# An antibody Fv at the surface of HapK

## The starting design and its site

The starting design is an antibody Fv whose heavy and light chains sit together over a short helix and the neighbouring loops of HapK, a REDY-like protein from Sphingobium.

Target sequence: MPRYIAVALTNPVEGKEAEFNHWYDTVAIPSYRKIPGLVPLGRFRHHSRGDDSDMPTYWKYASFYEIETDDFDGFVATVKKTLDNIPEYHLSEFLDRKSWFEPVYEALSGDAK

Starting design: VH: QVQLQESGPGLVKPSETLSLTCTVSGFSISGYVWHWVRQAPGKGLEWLGVIDDDGDKEYNTPFTSRLTISVDTSKNQFSLKLSSVTAADTAVYYCARFYQMIFDHWGQGTLVTVSS VL: EIVLTQSPDFQSVTPKEKVTITCRASQSGMPFHHWYQQKPDQSPKLLIKHTSYLASGIPSRFSGSGSGTDFTLTINSLEAEDAATYYCQQVDFDISTFGQGTKLEIK

The two are predicted to dock like this:
């Protein structure tokens, strides 16, 4: 079955980082765990060493998801259907929607499990 | 499906305010970002500005003193006002939905003519 | 402010030719670069998203490439229906810029 990694690249609204993380950890991730074919792999913050070796980024946070499906369009429909049926799920006002970007990558090899 | 429709007066007198509304149907405007773009006759596309569903907005630099973009989530609409218009503001005005760094839906456009 | 400059402004083309349109940004920005096709009296239609990905329903004769400040739209084996004006776009989060457009006409 084809495997994918989705990376949700996000920023909090200015001054709302704590609220953003609280929503992400208590509403978003628990809701996403209910989506068939999607496995949350963890949330990460940009790592800074505070010196010249830092690589700048446009996103402070990344959330990683594994997807297994042989019908990606059907999976996208499943995501919408599942989330629409979770009363507590909402897209947070503390997520900066203008910078939100979620690329998806296909697995190059089927040997890793 | 998702439809965006611009509406407003097609003729505006010089020095007055151009006012347009984009009505969204087929889904809620919450959770998305909304843009205005215009195109003068025979010219290219010109980005005007953006607003999100919480009212946070940004304008293209030449328009910062004349442009106001607003949102009304209860009516599923967002709006544009451009003050002190001249003939140079004659254009087709488009509204567009922004999602994941793409304008994925556009309205049909509405021509606004500025003429005395 | 980023300015996008397309080349050429206009080209008269023969069916089945390969057509190349370039877009140059005045400075590097976010890597969110797109191409639109617009026919007379119609809204712009998304053609290529994110430099090189075809939008839904777009024929494979269209392709995009580029990085940094230089981007290219290619039409391999032009068809008569491809007569249109083409715009590049760069998105920097909440700020968007369009190129001036390239008009293609059929000879």
């Amino acid at each position: 079955m084809p495997r994918y990694i989705a990376v949700a690249l996000t920023n909090p609204v200015e001054g709302k980082e704590a609220e953003f993380n609280h929503w992400y950890d208590t509403v978003a991730i628990p809701s996403y765990r209910k989506i068939p074919g999607l496995v949350p792999l963890g949330r990460f913050r940009h790592h800074s060493r505070g010196d010249d070796s830092d690589m700048p980024t446009y996103w402070k946070y990344a959330s990683f998801y594994e997807i297994e499906t042989d019908d990606f369009d059907g999976f996208v429909a499943t995501v919408k259907k599942t989330l629409d049926n979770i009363p507590e799920y909402h897209l947070s006002e503390f997520l900066d929607r203008k910078s939100w970007f979620e690329p998806v990558y296909e697995a190059l090899s089927g040997d890793a499990k | 499906q998702v439809q965006l429709q611009e509406s407003g007066p097609g003729l505006v007198k010089p020095s007055e305010t151009l006012s347009l509304t984009c009505t969204v149907s087929g889904f809620s405007i919450s959770g998305y970002v909304w843009h205005w773009v215009r195109q003068a006759p025979g010219k290219g596309l010109e980005w005007l500005g953006v607003i999100d569903d919480d009212g946070d907005k940004e304008y293209n630099t030449p328009f910062t003193s004349r442009l106001t973009i607003s949102v009304d989530t209860s009516k599923n609409q967002f709006s544009l006002k451009l003050s002190s218009v001249t003939a140079a503001d004659t254009a087709v005005y488009y509204c567009a939905r922004f999602y994941q760094m793409i304008f994925d839906h556009w309205g049909q456009g509405t021509l606004v003519t500025v003429s005395s | 402010e980023i300015v996008l400059t397309q080349s050429p402004d206009f080209q008269s083309v023969t069916p089945k030719e390969k057509v190349t349109i370039t877009c140059r940004a005045s400075q590097s920005g976010m890597p969110f670069h797109h191409w639109y096709q617009q026919k007379p009296d119609q809204s712009p239609k998304l053609l290529i998203k994110h430099t090189s990905y075809l939008a839904s329903g777009i024929p494979s004769r269209f392709s995009g490439s580029g990085s940094g400040t230089d981007f290219t739209l290619t039409i391999n084996s032009l068809e008569a229906e491809d007569a249109a004006t083409y715009y590049c776009q760069q998105v920097d989060f909440d700020i968007s810029t369009f190129g001036q457009g390239t008009k293609l006409e059929i000879k």

Every structure and outcome here is a computed prediction rather than a laboratory measurement. Residues are numbered sequentially along each chain, not by an antibody scheme.

The helix carries target R97, K98 and S99. Heavy D53 forms a salt bridge with target R97, heavy D52 and D56 do so with target K98, and heavy V33 lies against both basic residues. Heavy F98 and light D94 also flank target K98.

Beyond the helix the surface turns aromatic. In CDR-H3, heavy Y99 rests on target W100, heavy Q100 meets target F101 and hydrogen-bonds to the backbone of target E102, and heavy M101 covers target S99 and F101. Light F32 spans target W59 and F101, light H50 adjoins target F101, and light M30 and F93 lie against target Y58 and W59, with light F93 also reaching target S99.

Each step applies one or more swaps to the parent, meaning the best design so far.

## The aromatic patch and the CDR-H1 rim

Step 1 makes the swap light F32→L, and the predicted result is worse than the parent. The phenylalanine lies against target W59 and F101, whereas the leucine variant cannot be placed on the target with confidence. Leucine remains hydrophobic but lacks the broad, flat face of a ring, which may be needed to span these aromatic side chains. The swap is dropped.

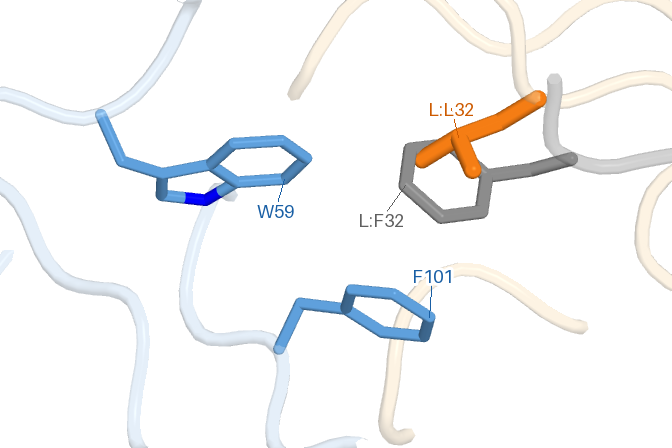
Light F32→L beside target W59 and F101, with the old side chain in gray, the new one in orange and the target residues in blue. Here and below, any dashes link polar atoms that lie close in one sampled model; some don't hold up in repeat predictions, and the text doesn't count them.

In step 2, with the parent as the baseline, heavy G31→Q leaves predicted affinity about level. Glycine only grazes target L91 and R97, and glutamine does no more. This rim position seems to have room for a longer polar side chain without offering it a useful partner. The parent is kept.

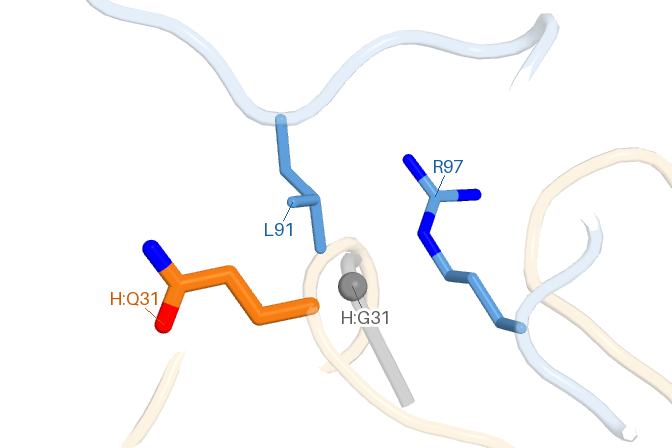
Heavy G31→Q near target L91 and R97.

With heavy M101→T in step 3, the binder is predicted to hold the target less tightly. Methionine reaches target S99 and F101, while the variant has no reliable modelled position. Threonine is short and branches close to the backbone, so it plausibly cannot extend as far into the interface. Methionine stays.

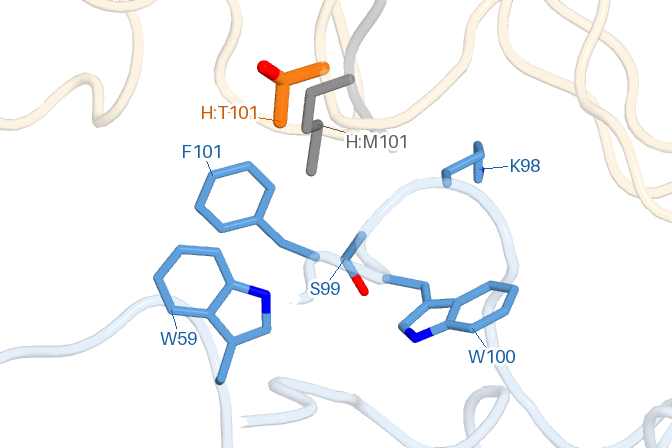
Heavy M101→T with target W59 and the stretch from K98 to F101.

The step 4 variant, heavy F98→V / heavy Q100→F / light H50→W, is a worse predicted binder than the parent and is set aside. In the parent, heavy F98 flanks target K98, the other two residues meet target F101, and heavy Q100 bonds to the backbone of target E102. No dependable arrangement emerges for the variant. Valine offers less surface, phenylalanine has no side-chain hydrogen-bonding group, and tryptophan adds bulk, but their effects cannot be separated.

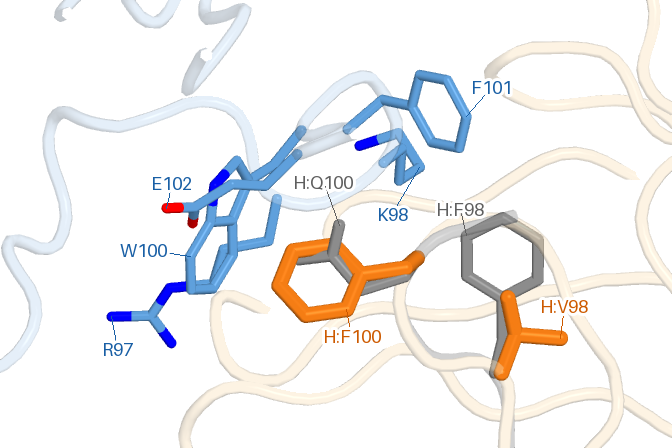
Heavy F98→V / heavy Q100→F, with the variant laid onto the earlier design's pose, beside target R97, K98, W100, F101 and E102.

Step 5 compares heavy Q100→H alone with the parent, and the prediction is worse. Glutamine touches target F101 and bonds to the backbone of target E102; with histidine, the docking becomes uncertain. Histidine can form hydrogen bonds too, but its rigid ring may not present them where an amide does. The parent is unchanged.

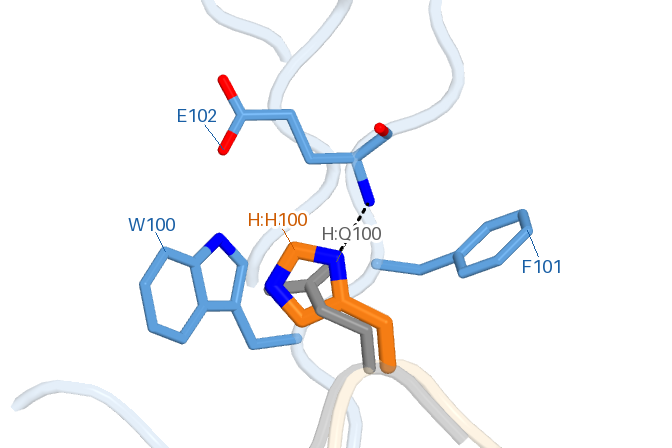
Heavy Q100→H beside target W100, F101 and E102.

## CDR-H2 and the basic helix

In step 6, heavy D53→Q keeps computed affinity close to that of the parent. The salt bridge with target R97 gives way to hydrogen bonds to the backbone of target L95 and R97, with packing against target D96 and R97. Heavy Y32 gains contact with target R97 and heavy D52 packs against target K98, but heavy D56 loses its salt bridge to that lysine. The new contacts seem roughly to repay the lost charge pairing, and the swap is not carried forward.

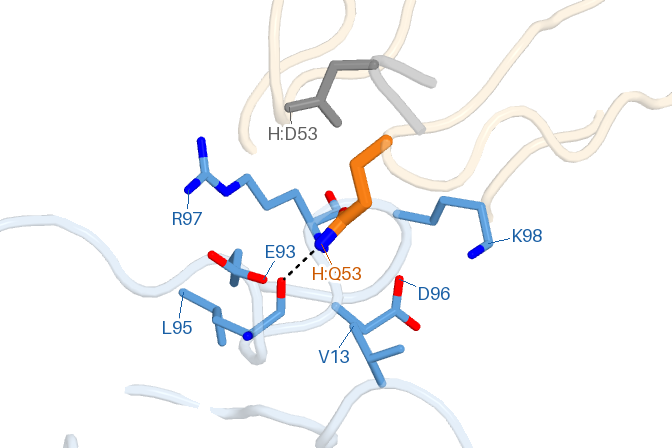
Heavy D53→Q, with the old binder laid onto the new pose, among target V13, E93, L95, D96, R97 and K98.

With heavy D53→P / heavy D56→K / light F32→L in step 7, the binder is expected to bind less tightly. The swaps remove the aspartates' salt bridges to target R97 and K98 and the ring against target W59 and F101, and no trustworthy complex results. A lysine near target K98 could be repelled, and proline could distort the loop. However, light F32→L is already unfavourable alone, so the cost of the heavy swaps is unknown. None is retained.

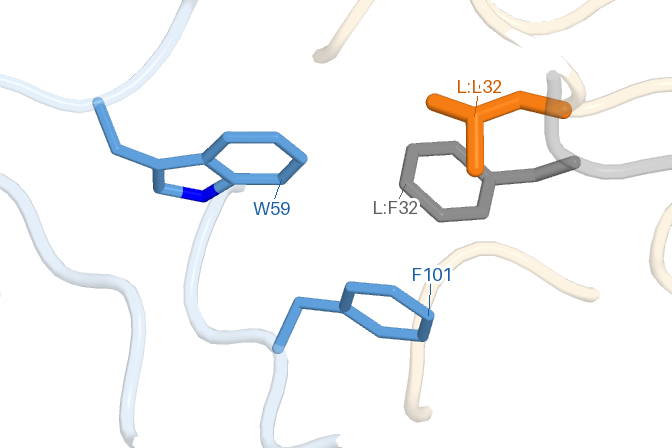
Light F32→L, one of the step 7 swaps, beside target W59 and F101.

The step 8 variant, heavy D54→T, is a better predicted binder and becomes the parent. Aspartate only brushes target E93, whereas threonine settles against it. Nearby, heavy V50 gains packing with target K98, and heavy D53 with target R97. A likely reading is that removing a negative charge beside a glutamate lets the loop sit closer. Although the helix is basic, this position faces an acidic neighbour.

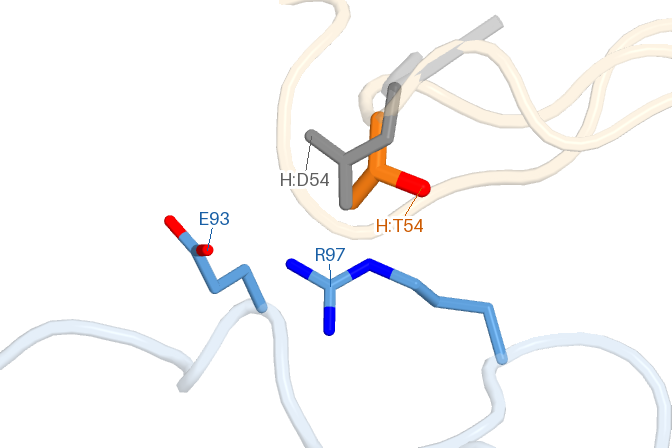
Heavy D54→T beside target E93 and R97.

## CDR-H3 and the surroundings of target F101

Step 9 sets heavy Q100→N / heavy M101→Q / light H50→Y against the parent, and the predicted result is far better. All three swaps are carried forward. Heavy N100 preserves the contact with target F101 and the bond to the backbone of target E102, using a shorter amide. Light Y50 lies against target F101, as histidine does in the parent. Heavy Q101 gives up methionine's packing on target S99, keeps target F101, and adds hydrogen bonds to the backbone of target K98 and W100.

Glutamine has about the reach of methionine but ends in a polar group, which suits exposed backbone. Those bonds are the most visible change, though the gain belongs to the combination.

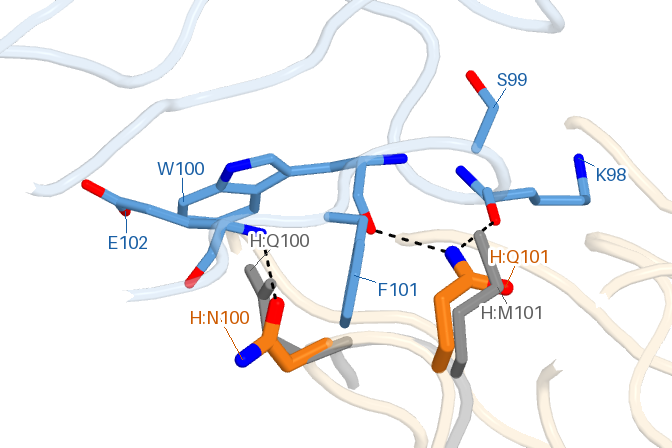
Heavy Q100→N / heavy M101→Q along target K98, S99, W100, F101 and E102.

Relative to this new parent, heavy Q101→Y in step 10 lowers predicted affinity. Tyrosine contacts target W59, S99 and F101 and bonds to the backbone of target S99, but the bonds to target K98 and W100 disappear. Light F93 loses its contact with target W59, heavy D53 loses its packing on target R97, and heavy D56 comes near the like charge of target D96. The ring's extra surface apparently does not replace a slender, well-placed amide, and glutamine stays.

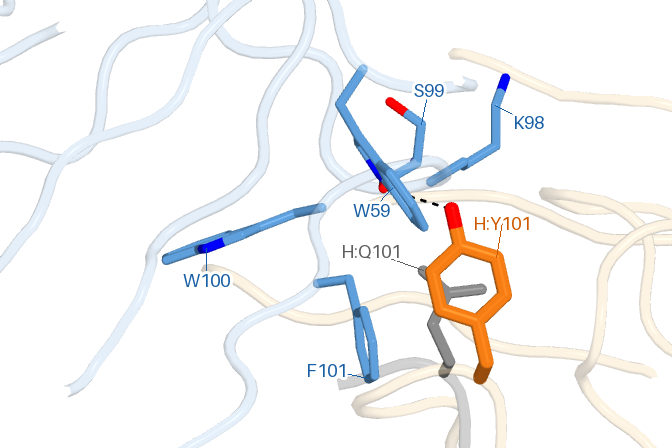
Heavy Q101→Y with target W59 and the stretch from K98 to F101.

## The heavy-chain flank and the helix

With heavy F27→W in step 11, the binder is predicted to bind about as tightly as the parent. Phenylalanine has no consistent contact with the target, while the larger tryptophan reaches target K80. Touching a flexible lysine at the periphery may simply be worth little. The swap is not adopted.

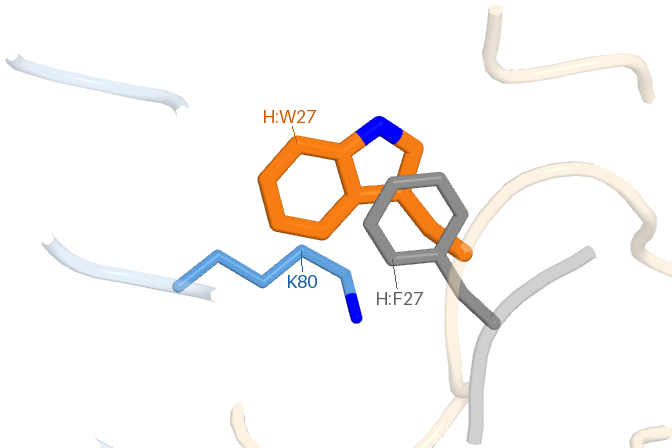
Heavy F27→W near target K80.

The step 12 variant, heavy D52→W, is a far worse predicted binder than the parent. Aspartate here lies against target R97, and tryptophan lies against target K98 instead. The neighbours suffer: heavy D53 no longer packs on target R97, heavy T54 leaves target E93, and heavy D56 loses its salt bridge with target K98. The bulky ring probably wedges CDR-H2 away, besides removing an acid from a basic site. Aspartate is kept.

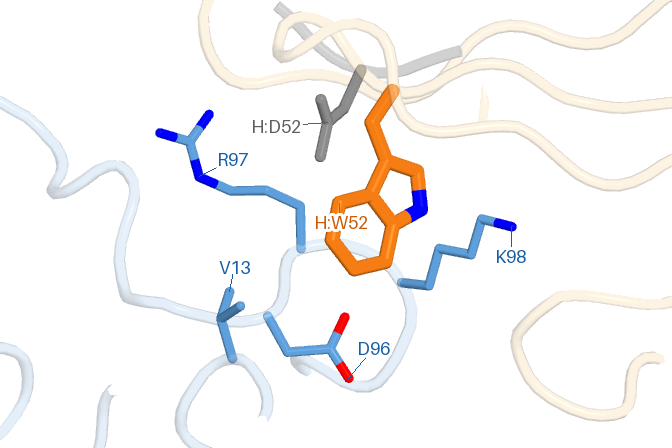
Heavy D52→W among target V13, D96, R97 and K98.

Step 13 combines heavy D52→F / heavy Q101→L / light F32→S, and the computed outcome is far worse than the parent. The variant has no credible placement on the target. It puts a ring where aspartate meets target R97, removes the amide that bonds to target K98 and W100, and leaves a small serine facing target W59 and F101. Other swaps show each position to be sensitive, but the loss cannot be apportioned. The parent stands.

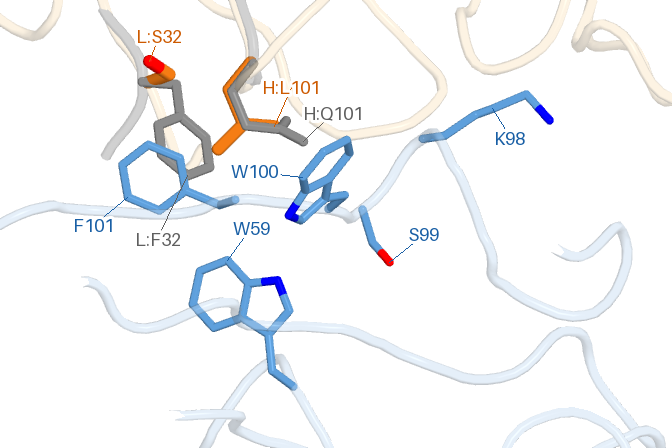
Heavy Q101→L / light F32→S, with the variant laid onto the earlier design's pose, beside target W59 and K98 to F101.

## The light-chain loops

In step 14, light F32→L, now made on the current parent, reduces predicted affinity. This time the complex can be read: leucine keeps the contact with target F101 but loses target W59, supporting the idea that the ring is needed to span both. Heavy D56 also approaches the like charge of target D96. Phenylalanine is retained.

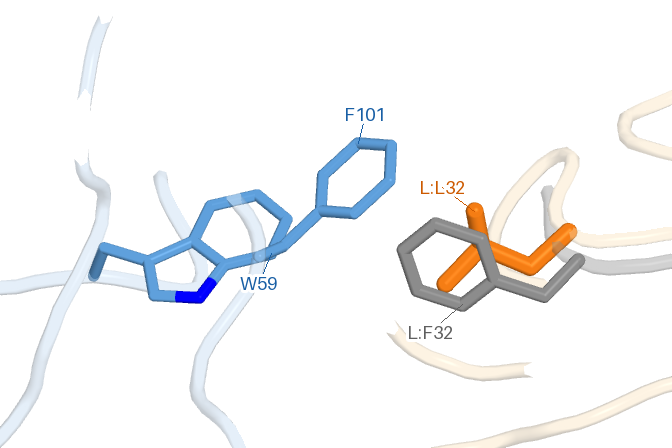
Light F32→L in step 14, beside target W59 and F101.

With light I95→S in step 15, the binder is predicted to bind more tightly, and the swap is carried forward. Neither residue makes a lasting contact with the target, so the contacts do not explain the gain. An effect on the shape of CDR-L3, which carries light F93 and D94, is possible but conjectural.

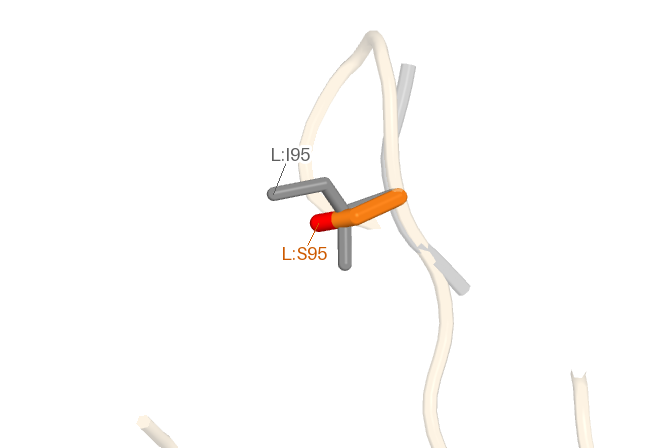
Light I95→S, with no target residue close enough to be drawn.

## The interface as a whole

The best design carries heavy D54→T / heavy Q100→N / heavy M101→Q / light H50→Y / light I95→S. It is predicted to be a far better binder than the start, and its interface is modelled with confidence.

Final design: VH: QVQLQESGPGLVKPSETLSLTCTVSGFSISGYVWHWVRQAPGKGLEWLGVIDDTGDKEYNTPFTSRLTISVDTSKNQFSLKLSSVTAADTAVYYCARFYNQIFDHWGQGTLVTVSS VL: EIVLTQSPDFQSVTPKEKVTITCRASQSGMPFHHWYQQKPDQSPKLLIKYTSYLASGIPSRFSGSGSGTDFTLTINSLEAEDAATYYCQQVDFDSSTFGQGTKLEIK

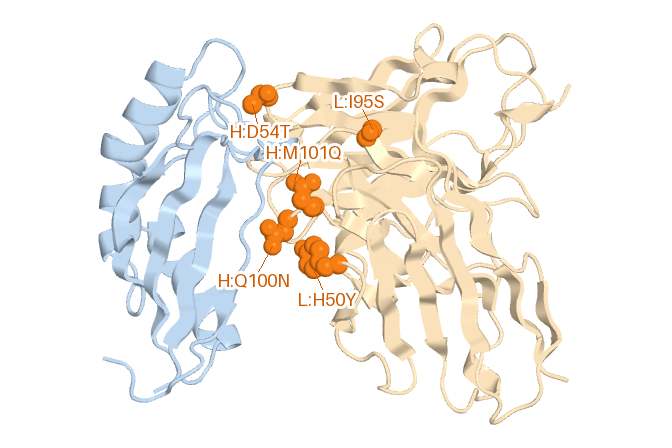
The whole final complex, with the target in pale blue, the binder in pale orange and the side chains that differ from the start as orange spheres.

Around target R97 and K98, the predictions favour a compact, largely acidic CDR-H2. Heavy D52, D53 and D56 supply salt bridges, with hydrophobic support from heavy V33, V50 and F98. Glutamine is tolerated at heavy 53, and neutral threonine is preferred to aspartate at heavy 54, opposite target E93. Heavy D56 lies near target D96 even in the best design, so that proximity alone is not disqualifying.

Along the backbone from target K98 to E102, they favour amides at heavy 100 and 101, best as asparagine and glutamine together with light Y50. Against the target's aromatic residues they favour keeping the ring of light F32; heavy Y99 and light M30 and F93 also cover this patch, though they are never varied. Serine is preferred to isoleucine at light 95 for reasons that remain unclear.

The predictions argue against tryptophan at heavy 52, histidine at heavy 100, threonine or tyrosine at heavy 101, and leucine at light 32, and they show no clear benefit from larger side chains at heavy 27 or 31. On this surface they reward matched charge, reach and hydrogen bonding more than added bulk.